The target was a GGDEF domain-containing protein from Paeniclostridium sordellii.

Target sequence: MEERLRDLSYKDILTGLYNRTYFEEKISEIKKSDSFSIGVVIGDIDGLKKVNDTLGHIEGDNFIKSIANILKETCGDKGIVFRWGGDEFISLLIDVDEDDCKKYVDKVNLVCKNRYYKNLKVSISQGYSIFNEKSDIDKVLREADFMLYKDKKEPAK

Starting minibinder, 65 residues: MKTREELIREAMDFFFENIYDLQELPAKAAFADGLIAESGDPELAAQLAELYEDVKEYLEERARR

This is the structural model for those sequences.
């Protein structure tokens, strides 16, 4: 009973991903370890406003679900995917380094390249940084957000 | 001797130390200049200049929010 109620409070209803509340609890849990290396990958849906404006919010929701499924499939058992906000996602990759984060990002991009939702190109901008016992999660998130910003500004992916 | 990649990481760490205050930009530029002088590496100079401009643009964008 209690475990099921916690599941409901930690899940995003639209996507079935974990929500921001669970992300914060997971970070607190990770910090209890003496040593860790976590890939923090931030993703932001490209063109969601255009989808909403052109096709309506129901199709926008389906577009979000499509990207959520890509992230979940690509992450697999290696980590946990969270819906952070409306069009923002975070993946926590367990026991990884920067090269592993790059491989994850490249794989997500490859899957997006081969996947469409109702003739709409699926695209996500990404940034990453490493969270370990020597770092501050807020600084890690800012570094990932900076990389995300740069990724959004590149003309072709 | 520190690698170019290690020096770029040090610049990133300093640039993202707390406080998104645009008045801190001269200090960030001075820190990068110090790394360039210490290394004597012209390619580092080019990369840090690009990094600084990217960070400045990013902070200006975030300040508008």
């Amino acid at each position: 009973m209690e475990e099921r109620l916690r599941d409901l409070s930690y899940k995003d209803i639209l996507t079935g991903l974990y929500n921001r509340t669970y992300f914060e609890e997971k970070i607190s849990e990770i910090k209890k370890s003496d040593s860790f290396s976590i890939g923090v990958v931030i993703g932001d849906i490209d063109g969601l406003k255009k989808v909403n404006d052109t096709l309506g919010h129901i199709e926008g929701d389906n577009f979000i679900k499509s990207i959520a499924n890509i992230l979940k499939e690509t992450c697999g058992d290696k980590g946990i995917v969270f819906r952070w906000g409306g069009d923002e996602f975070i993946s926590l990759l367990i026991d990884v380094d920067e090269d592993d984060c790059k491989k994850y990002v490249d794989k997500v991009n490859l899957v997006c390249k081969n996947r469409y939702y109702k003739n709409l190109k699926v695209s996500i901008s990404q940034g990453y940084s490493i969270f370990n016992e020597k770092s501050d999660i807020d600084k890690v998130l800012r570094e990932a957000d900076f990389m995300l910003y740069k990724d959004k500004k590149e003309p072709a992916k | 001797m520190k690698t170019r990649e290690e020096l770029i990481r040090e610049a990133m760490d300093f640039f993202f130390e707390n406080i998104y205050d645009l008045q801190e930009l001269p200090a960030k530029a001075a820190f990068a200049d110090g790394l360039i002088a210490e290394s004597g590496d012209p390619e580092l100079a080019a990369q840090l200049a690009e990094l600084y401009e990217d960070v400045k643009e990013y902070l200006e964008e975030r300040a508008r929010r």

All structures and outcomes described here were predicted by computation, and none was measured.

The first mutant carried E61H, in the binder's third helix. The starting design, our initial baseline, could not be placed reliably on the target, so E61 had no assignable contacts. In this variant, the binder's predicted hold on the target was about the same, and the edit was set aside. H61 did lie against target Y149, but that ring contact seemed insufficient alone.

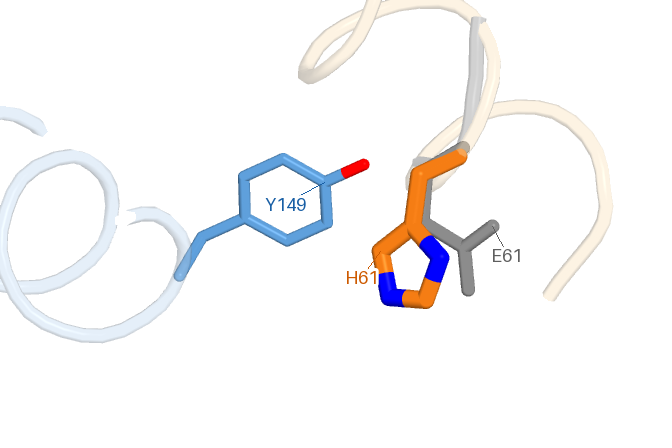
E61H beside target Y149, with the old side chain in gray, the new one in orange and the target in blue. Here and below, any dashes link polar atoms that lie close in one sampled model; the text counts only contacts that most of the models share.

Next came D21S/E57D/E61H, pairing a loop edit with two in helix 3, again with no starting contacts to compare. Predicted binding improved, and this became the baseline. D57 packed against and hydrogen-bonded to target Y149 and formed a salt bridge with target K153. H61 also met that tyrosine, while S21 made no lasting contact. The shorter acid may have positioned its carboxylate better, though its effect could not be separated from the loop edit.

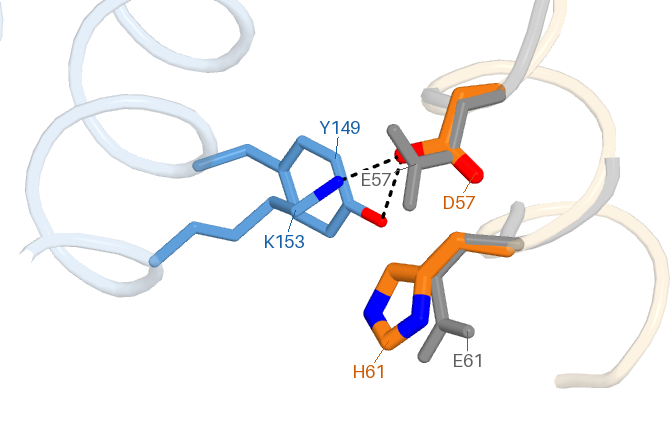
E57D and E61H with target Y149 and K153.

F16V/Y20E/R62Y altered three parts of the binder. F16, in helix 1, had nestled among target K139, R142, E143 and F146, with a backbone hydrogen bond to R142. Loop residue Y20 had leaned on the same arginine, and R62, in helix 3, had grazed target R142 and D145. Computed affinity turned out lower, so the baseline stood. No reliable pose emerged, perhaps because valine and glutamate could not replace the packing of two aromatic rings.

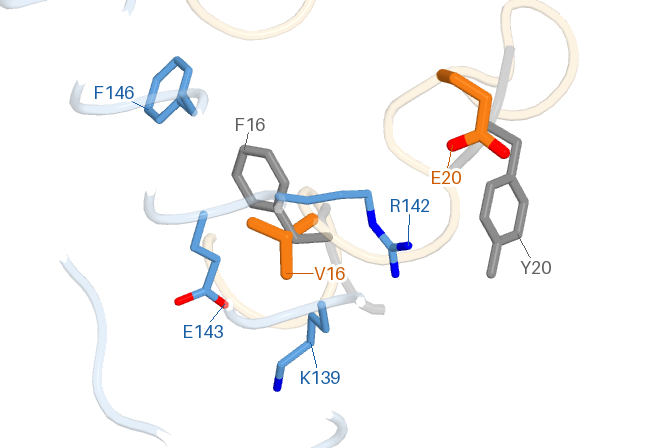
F16V and Y20E laid onto the earlier pose, with target K139, R142, E143 and F146.

R9K/Y58E changed a helix 1 arginine that paired with target E143 and a helix 3 tyrosine that lay across target D145, F146 and Y149, hydrogen-bonding to D145. With these edits, engagement was predicted to be severely impaired, and both were dropped. The binder no longer docked convincingly. I suspected Y58E more, since it removed a ring and would put an acid beside target D145, but the lysine was never tested alone.

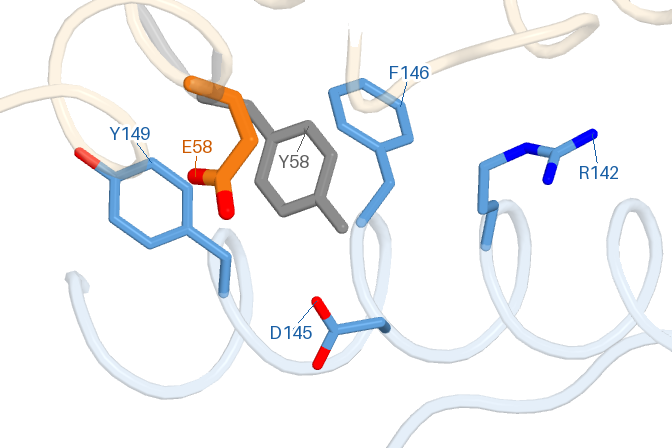
Y58E laid onto the earlier pose, with target R142, D145, F146 and Y149.

In E17L/R62L, leucines replaced two charged residues. E17, in helix 1, had made a salt bridge with target K139 and a backbone hydrogen bond to target R142, whereas R62 only brushed target R142 and D145. Relative to the baseline, modelled affinity was raised, and both edits were kept. L17 had no steady partner, but L62 packed on target R142, as did binder I19 in place of Y20. Binder R9 also came near the like-charged target K139. Giving the target arginine nonpolar neighbors plausibly outweighed the lost salt bridge.

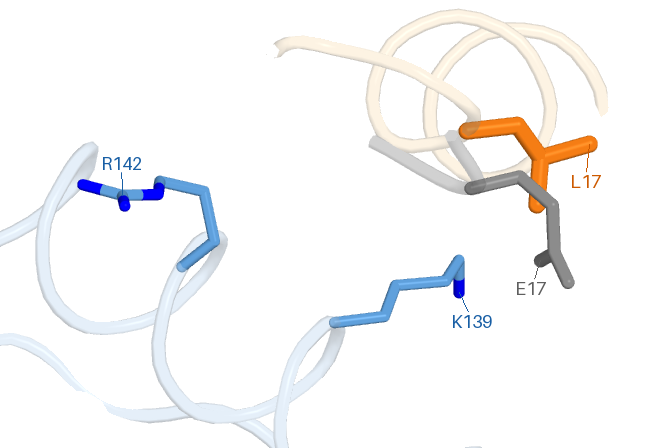
E17L with target K139 and R142.

R9A/D13I/H61S took in the charged patch on helix 1. R9 had paired with target E98 and E143, and D13 with target K139, although each also sat near a like charge. H61 had rested on target Y149. The mutant was expected to fall short of the baseline in binding and was not kept. S61 still touched the tyrosine, but A9 and I13 found no stable partners. Binder R65 gained a salt bridge to target D145, while M12 came off target F146, and F16 and I19 came off target R142. The original ion pairs may have helped seat helix 1.

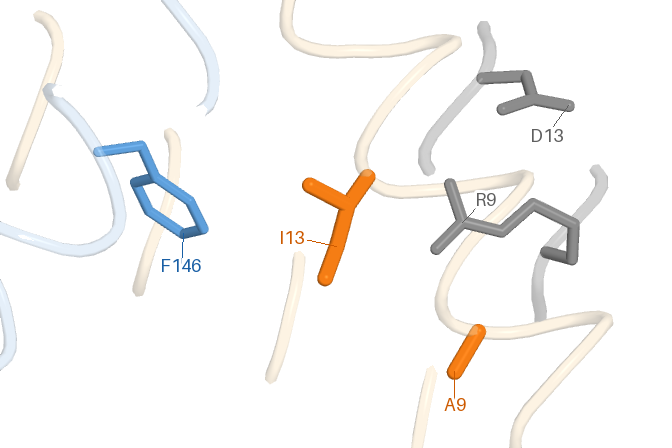
R9A and D13I with target F146, the old binder laid onto the new pose.

M12Q/F16I/D54E changed three binder residues surrounding target F146. M12 and F16 reached it from helix 1, F16 also touching target R142, and D54 reached it from helix 3 while pairing with target K150. This variant's predicted hold was far weaker, and it was discarded. It had no trustworthy pose. Reshaping so much of the surface around one phenylalanine probably spoiled the fit, though no single edit could be blamed.

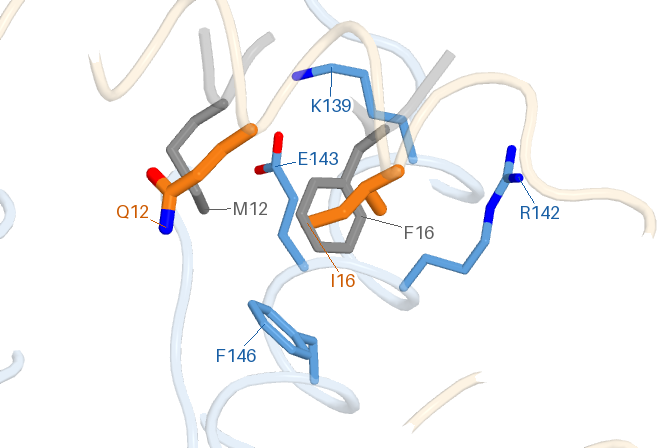
F16I and M12Q with target K139, R142, E143 and F146.

M12K, made alone, replaced the methionine that packed on target F146. Predicted binding improved greatly, and the mutant became the baseline. K12 only skimmed target E143, so direct contacts hardly explained a gain that large. A positive charge near that glutamate may have helped, something neither methionine nor glutamine could offer.

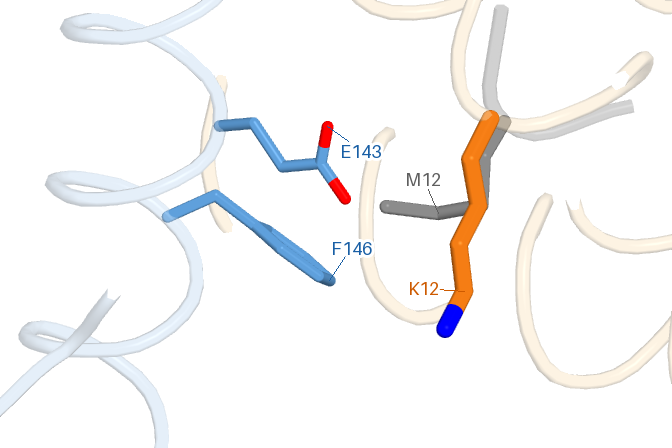
M12K with target E143 and F146.

V55G removed a helix 3 side chain that also sat against target F146. Computed affinity came out far lower, and the baseline kept its valine. G55 scarcely reached the ring, and binder Y58 lost the hydrogen bond and packing it now made with target R142. Lost nonpolar contact and glycine's poor helix propensity were both plausible costs, at least in this sequence background.

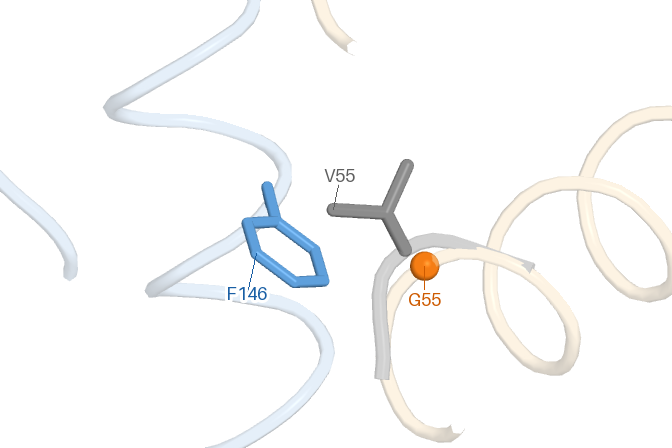
V55G with target F146.

F16Y/D57F/Y58G involved both contacting helices. F16 had sat among target K139, R142, E143 and F146, and D57 had held target Y149 and K153. Y58 had hydrogen-bonded to target R142 and D145 while packing on F146 and Y149. Once the binder took on these edits, its expected engagement was badly impaired, and none was retained. No dependable pose remained. Deleting the Y58 ring was a likely cause, confounded by the loss of D57's charge and the new hydroxyl at position 16.

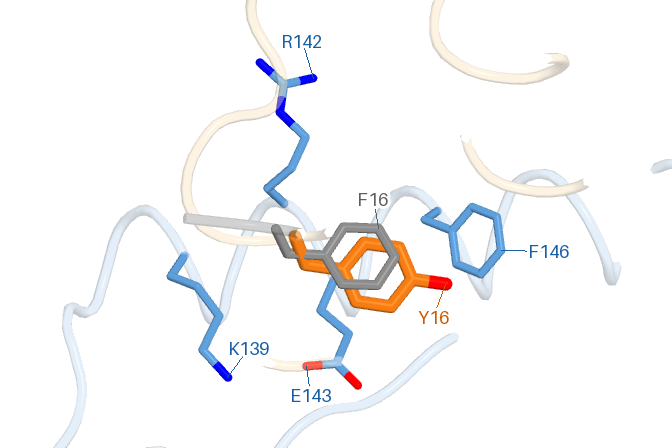
F16Y laid onto the earlier pose, with target K139, R142, E143 and F146.

Another mutant combined R9Q/Y58W/H61E/L62R. R9 had bridged target E98 and E143, Y58 had spanned target R142, D145, F146 and Y149, H61 had met target Y149, and L62 by now only grazed target R142 and D145. Modelled affinity was sharply lowered against the baseline, which stayed in place. W58 kept the tyrosine's packing partners and its hydrogen bond to target D145, though not the one to R142. E61 still met target Y149, and R62 paired with target D145. However, Q9 made no steady contact, and binder L17, I19 and D54 lost packing on target K139, R142 and K150, respectively. The new salt bridge apparently could not repay these scattered losses.

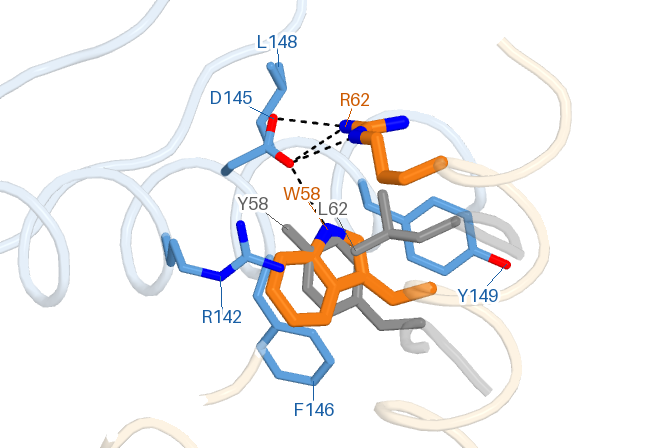
Y58W and L62R with target R142, D145, F146, L148 and Y149.

F16K/I19W replaced the ring lodged among target K139, R142, E143 and F146, along with the loop isoleucine on target R142. The variant was expected to bind far less well than the baseline and went no further. It could not be placed with confidence. A lysine between two basic target residues would probably be repelled, and tryptophan may have crowded the loop.

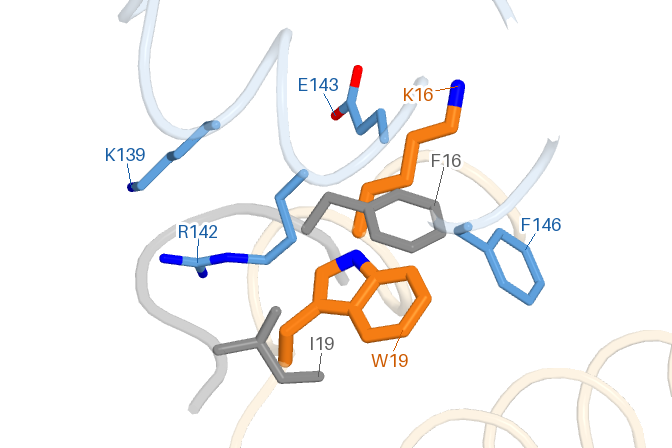
F16K and I19W with target K139, R142, E143 and F146.

R65A trimmed the binder's C-terminal residue, which had made only glancing contact with target D145. The predicted hold was essentially unchanged, so the baseline remained. A65 had no persistent contact, suggesting that the arginine had contributed little.

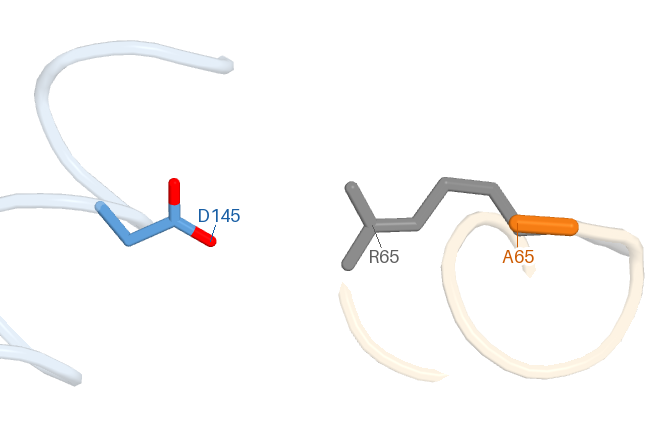
R65A with target D145.

K12Y/L62H put rings at two lightly engaged positions, where K12 had skimmed target E143 and L62 had skimmed target R142 and D145. Predicted binding deteriorated greatly, and the pair was rejected. There was no credible pose to inspect. The result fitted the idea that positive charge at position 12 mattered, although tyrosine's bulk or the histidine could also have been responsible.

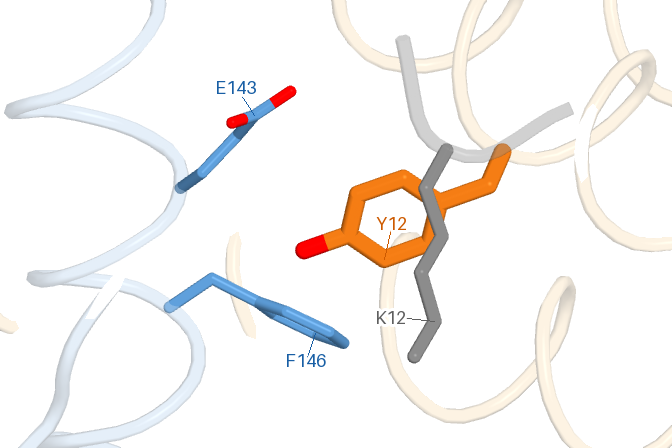
K12Y with target E143 and F146.

A32Q lay in helix 2, where the alanine had no regular contact with the target. Computed affinity proved far lower, and alanine was retained. Q32 did not engage the target either, yet binder L17 came off target K139, while I19 lost its packing and Y58 its hydrogen bond with target R142. The larger side chain may have disturbed how the binder's helices fitted together, shifting the binding face indirectly.

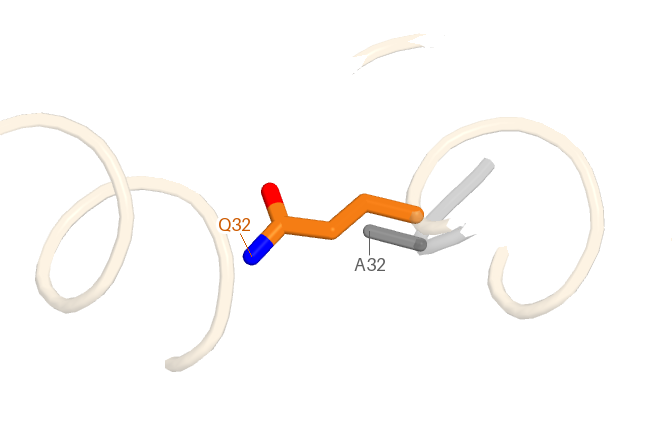
A32Q, with no target residue near enough to be drawn.

D57F/Y58V/R65H returned to helix 3 and the tail. D57 had engaged target Y149 and K153, Y58 had covered target R142, D145, F146 and Y149, and R65 had just reached target D145. With these edits, engagement was predicted to suffer heavily, and the baseline was left alone. No convincing pose was found. Since position 65 had tolerated alanine, the lost polar bonds and ring packing at 57 and 58 seemed the likelier causes.

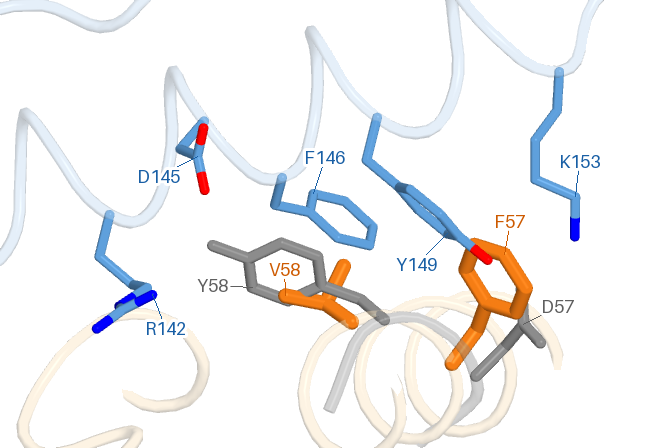
Y58V and D57F laid onto the earlier pose, with target R142, D145, F146, Y149 and K153.

K28F/G34R/V55G/R65Q changed two helix 2 residues with no steady target contact, the valine on target F146 and the terminal arginine near target D145. Relative to the baseline, modelled affinity was raised, and all four edits were carried forward. F28, R34 and Q65 made no lasting target contacts. As before, G55 hardly touched target F146 and binder Y58 let go of target R142. This time, however, that arginine gained backbone hydrogen bonds with binder F16 and I19, and packed against Y20 instead of I19. Because V55G alone had been so costly, its companions evidently compensated, perhaps by stabilizing helix 2 and repositioning the preceding loop.

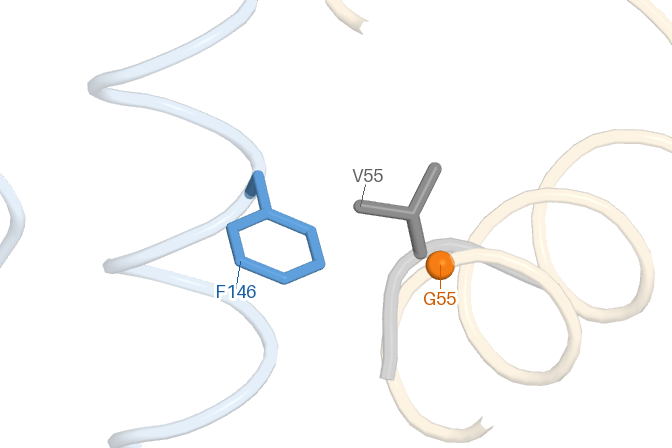
V55G with target F146.

F15K/L17V/I19L/Y58F followed. In helix 1, F15 had brushed target R142 and L17 had rested on target K139. I19 had its backbone hydrogen bond to target R142, and Y58 had hydrogen-bonded to target D145 while packing on D145, F146 and Y149. The mutant was expected to fall far short of the baseline in binding and was not adopted. It gave no reliable pose. Phenylalanine lacked the hydroxyl to bond with the target aspartate, but lysine at position 15 could also have unsettled the binder's fold.

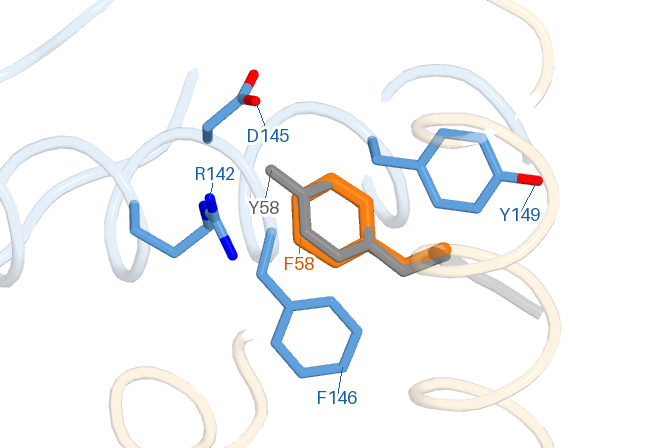
Y58F with target R142, D145, F146 and Y149.

The best design overall was therefore the one produced by K28F/G34R/V55G/R65Q, which also carried M12K/E17L/D21S/E57D/E61H/R62L. It had a confidently modelled interface and was predicted to bind far better than the start.

Final sequence: MKTREELIREAKDFFFLNIYSLQELPAFAAFADRLIAESGDPELAAQLAELYEDGKDYLEHLARQ

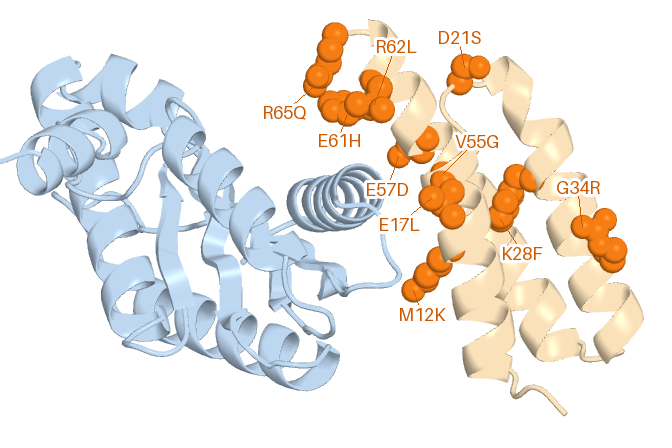
The whole final complex, with the target in pale blue, the binder in pale orange and side chains that differ from the start as orange spheres.

Taken together, the predictions favored a binder that flanked target F146 with two aromatic residues: F16, reaching across to target K139, R142 and E143, and Y58, lying on target Y149 and hydrogen-bonding to D145. Every mutant that replaced either fared worse, even with another aromatic, although each also carried other edits. Binder L51 and D54 added packing on target F146, H61 on target Y149 and L17 on target K139, while the backbone at 16 and 19 and the ring of Y20 held target R142.

Around that center, the predictions favored complementary charges: binder R9 for target E98 and E143, D13 for target K139, D54 for target K150 and D57 for target K153. Lysine at binder position 12, near target E143, gave the only gain traceable to a single edit. Leucine at 62 accompanied an improvement, and position 65 was forgiving. The models argued against putting charges at 16 or 58, stripping the surrounding salt bridges, or enlarging A32 to glutamine even though it lay away from the target. They favored valine over glycine at 55 unless the helix 2 and tail edits came with it.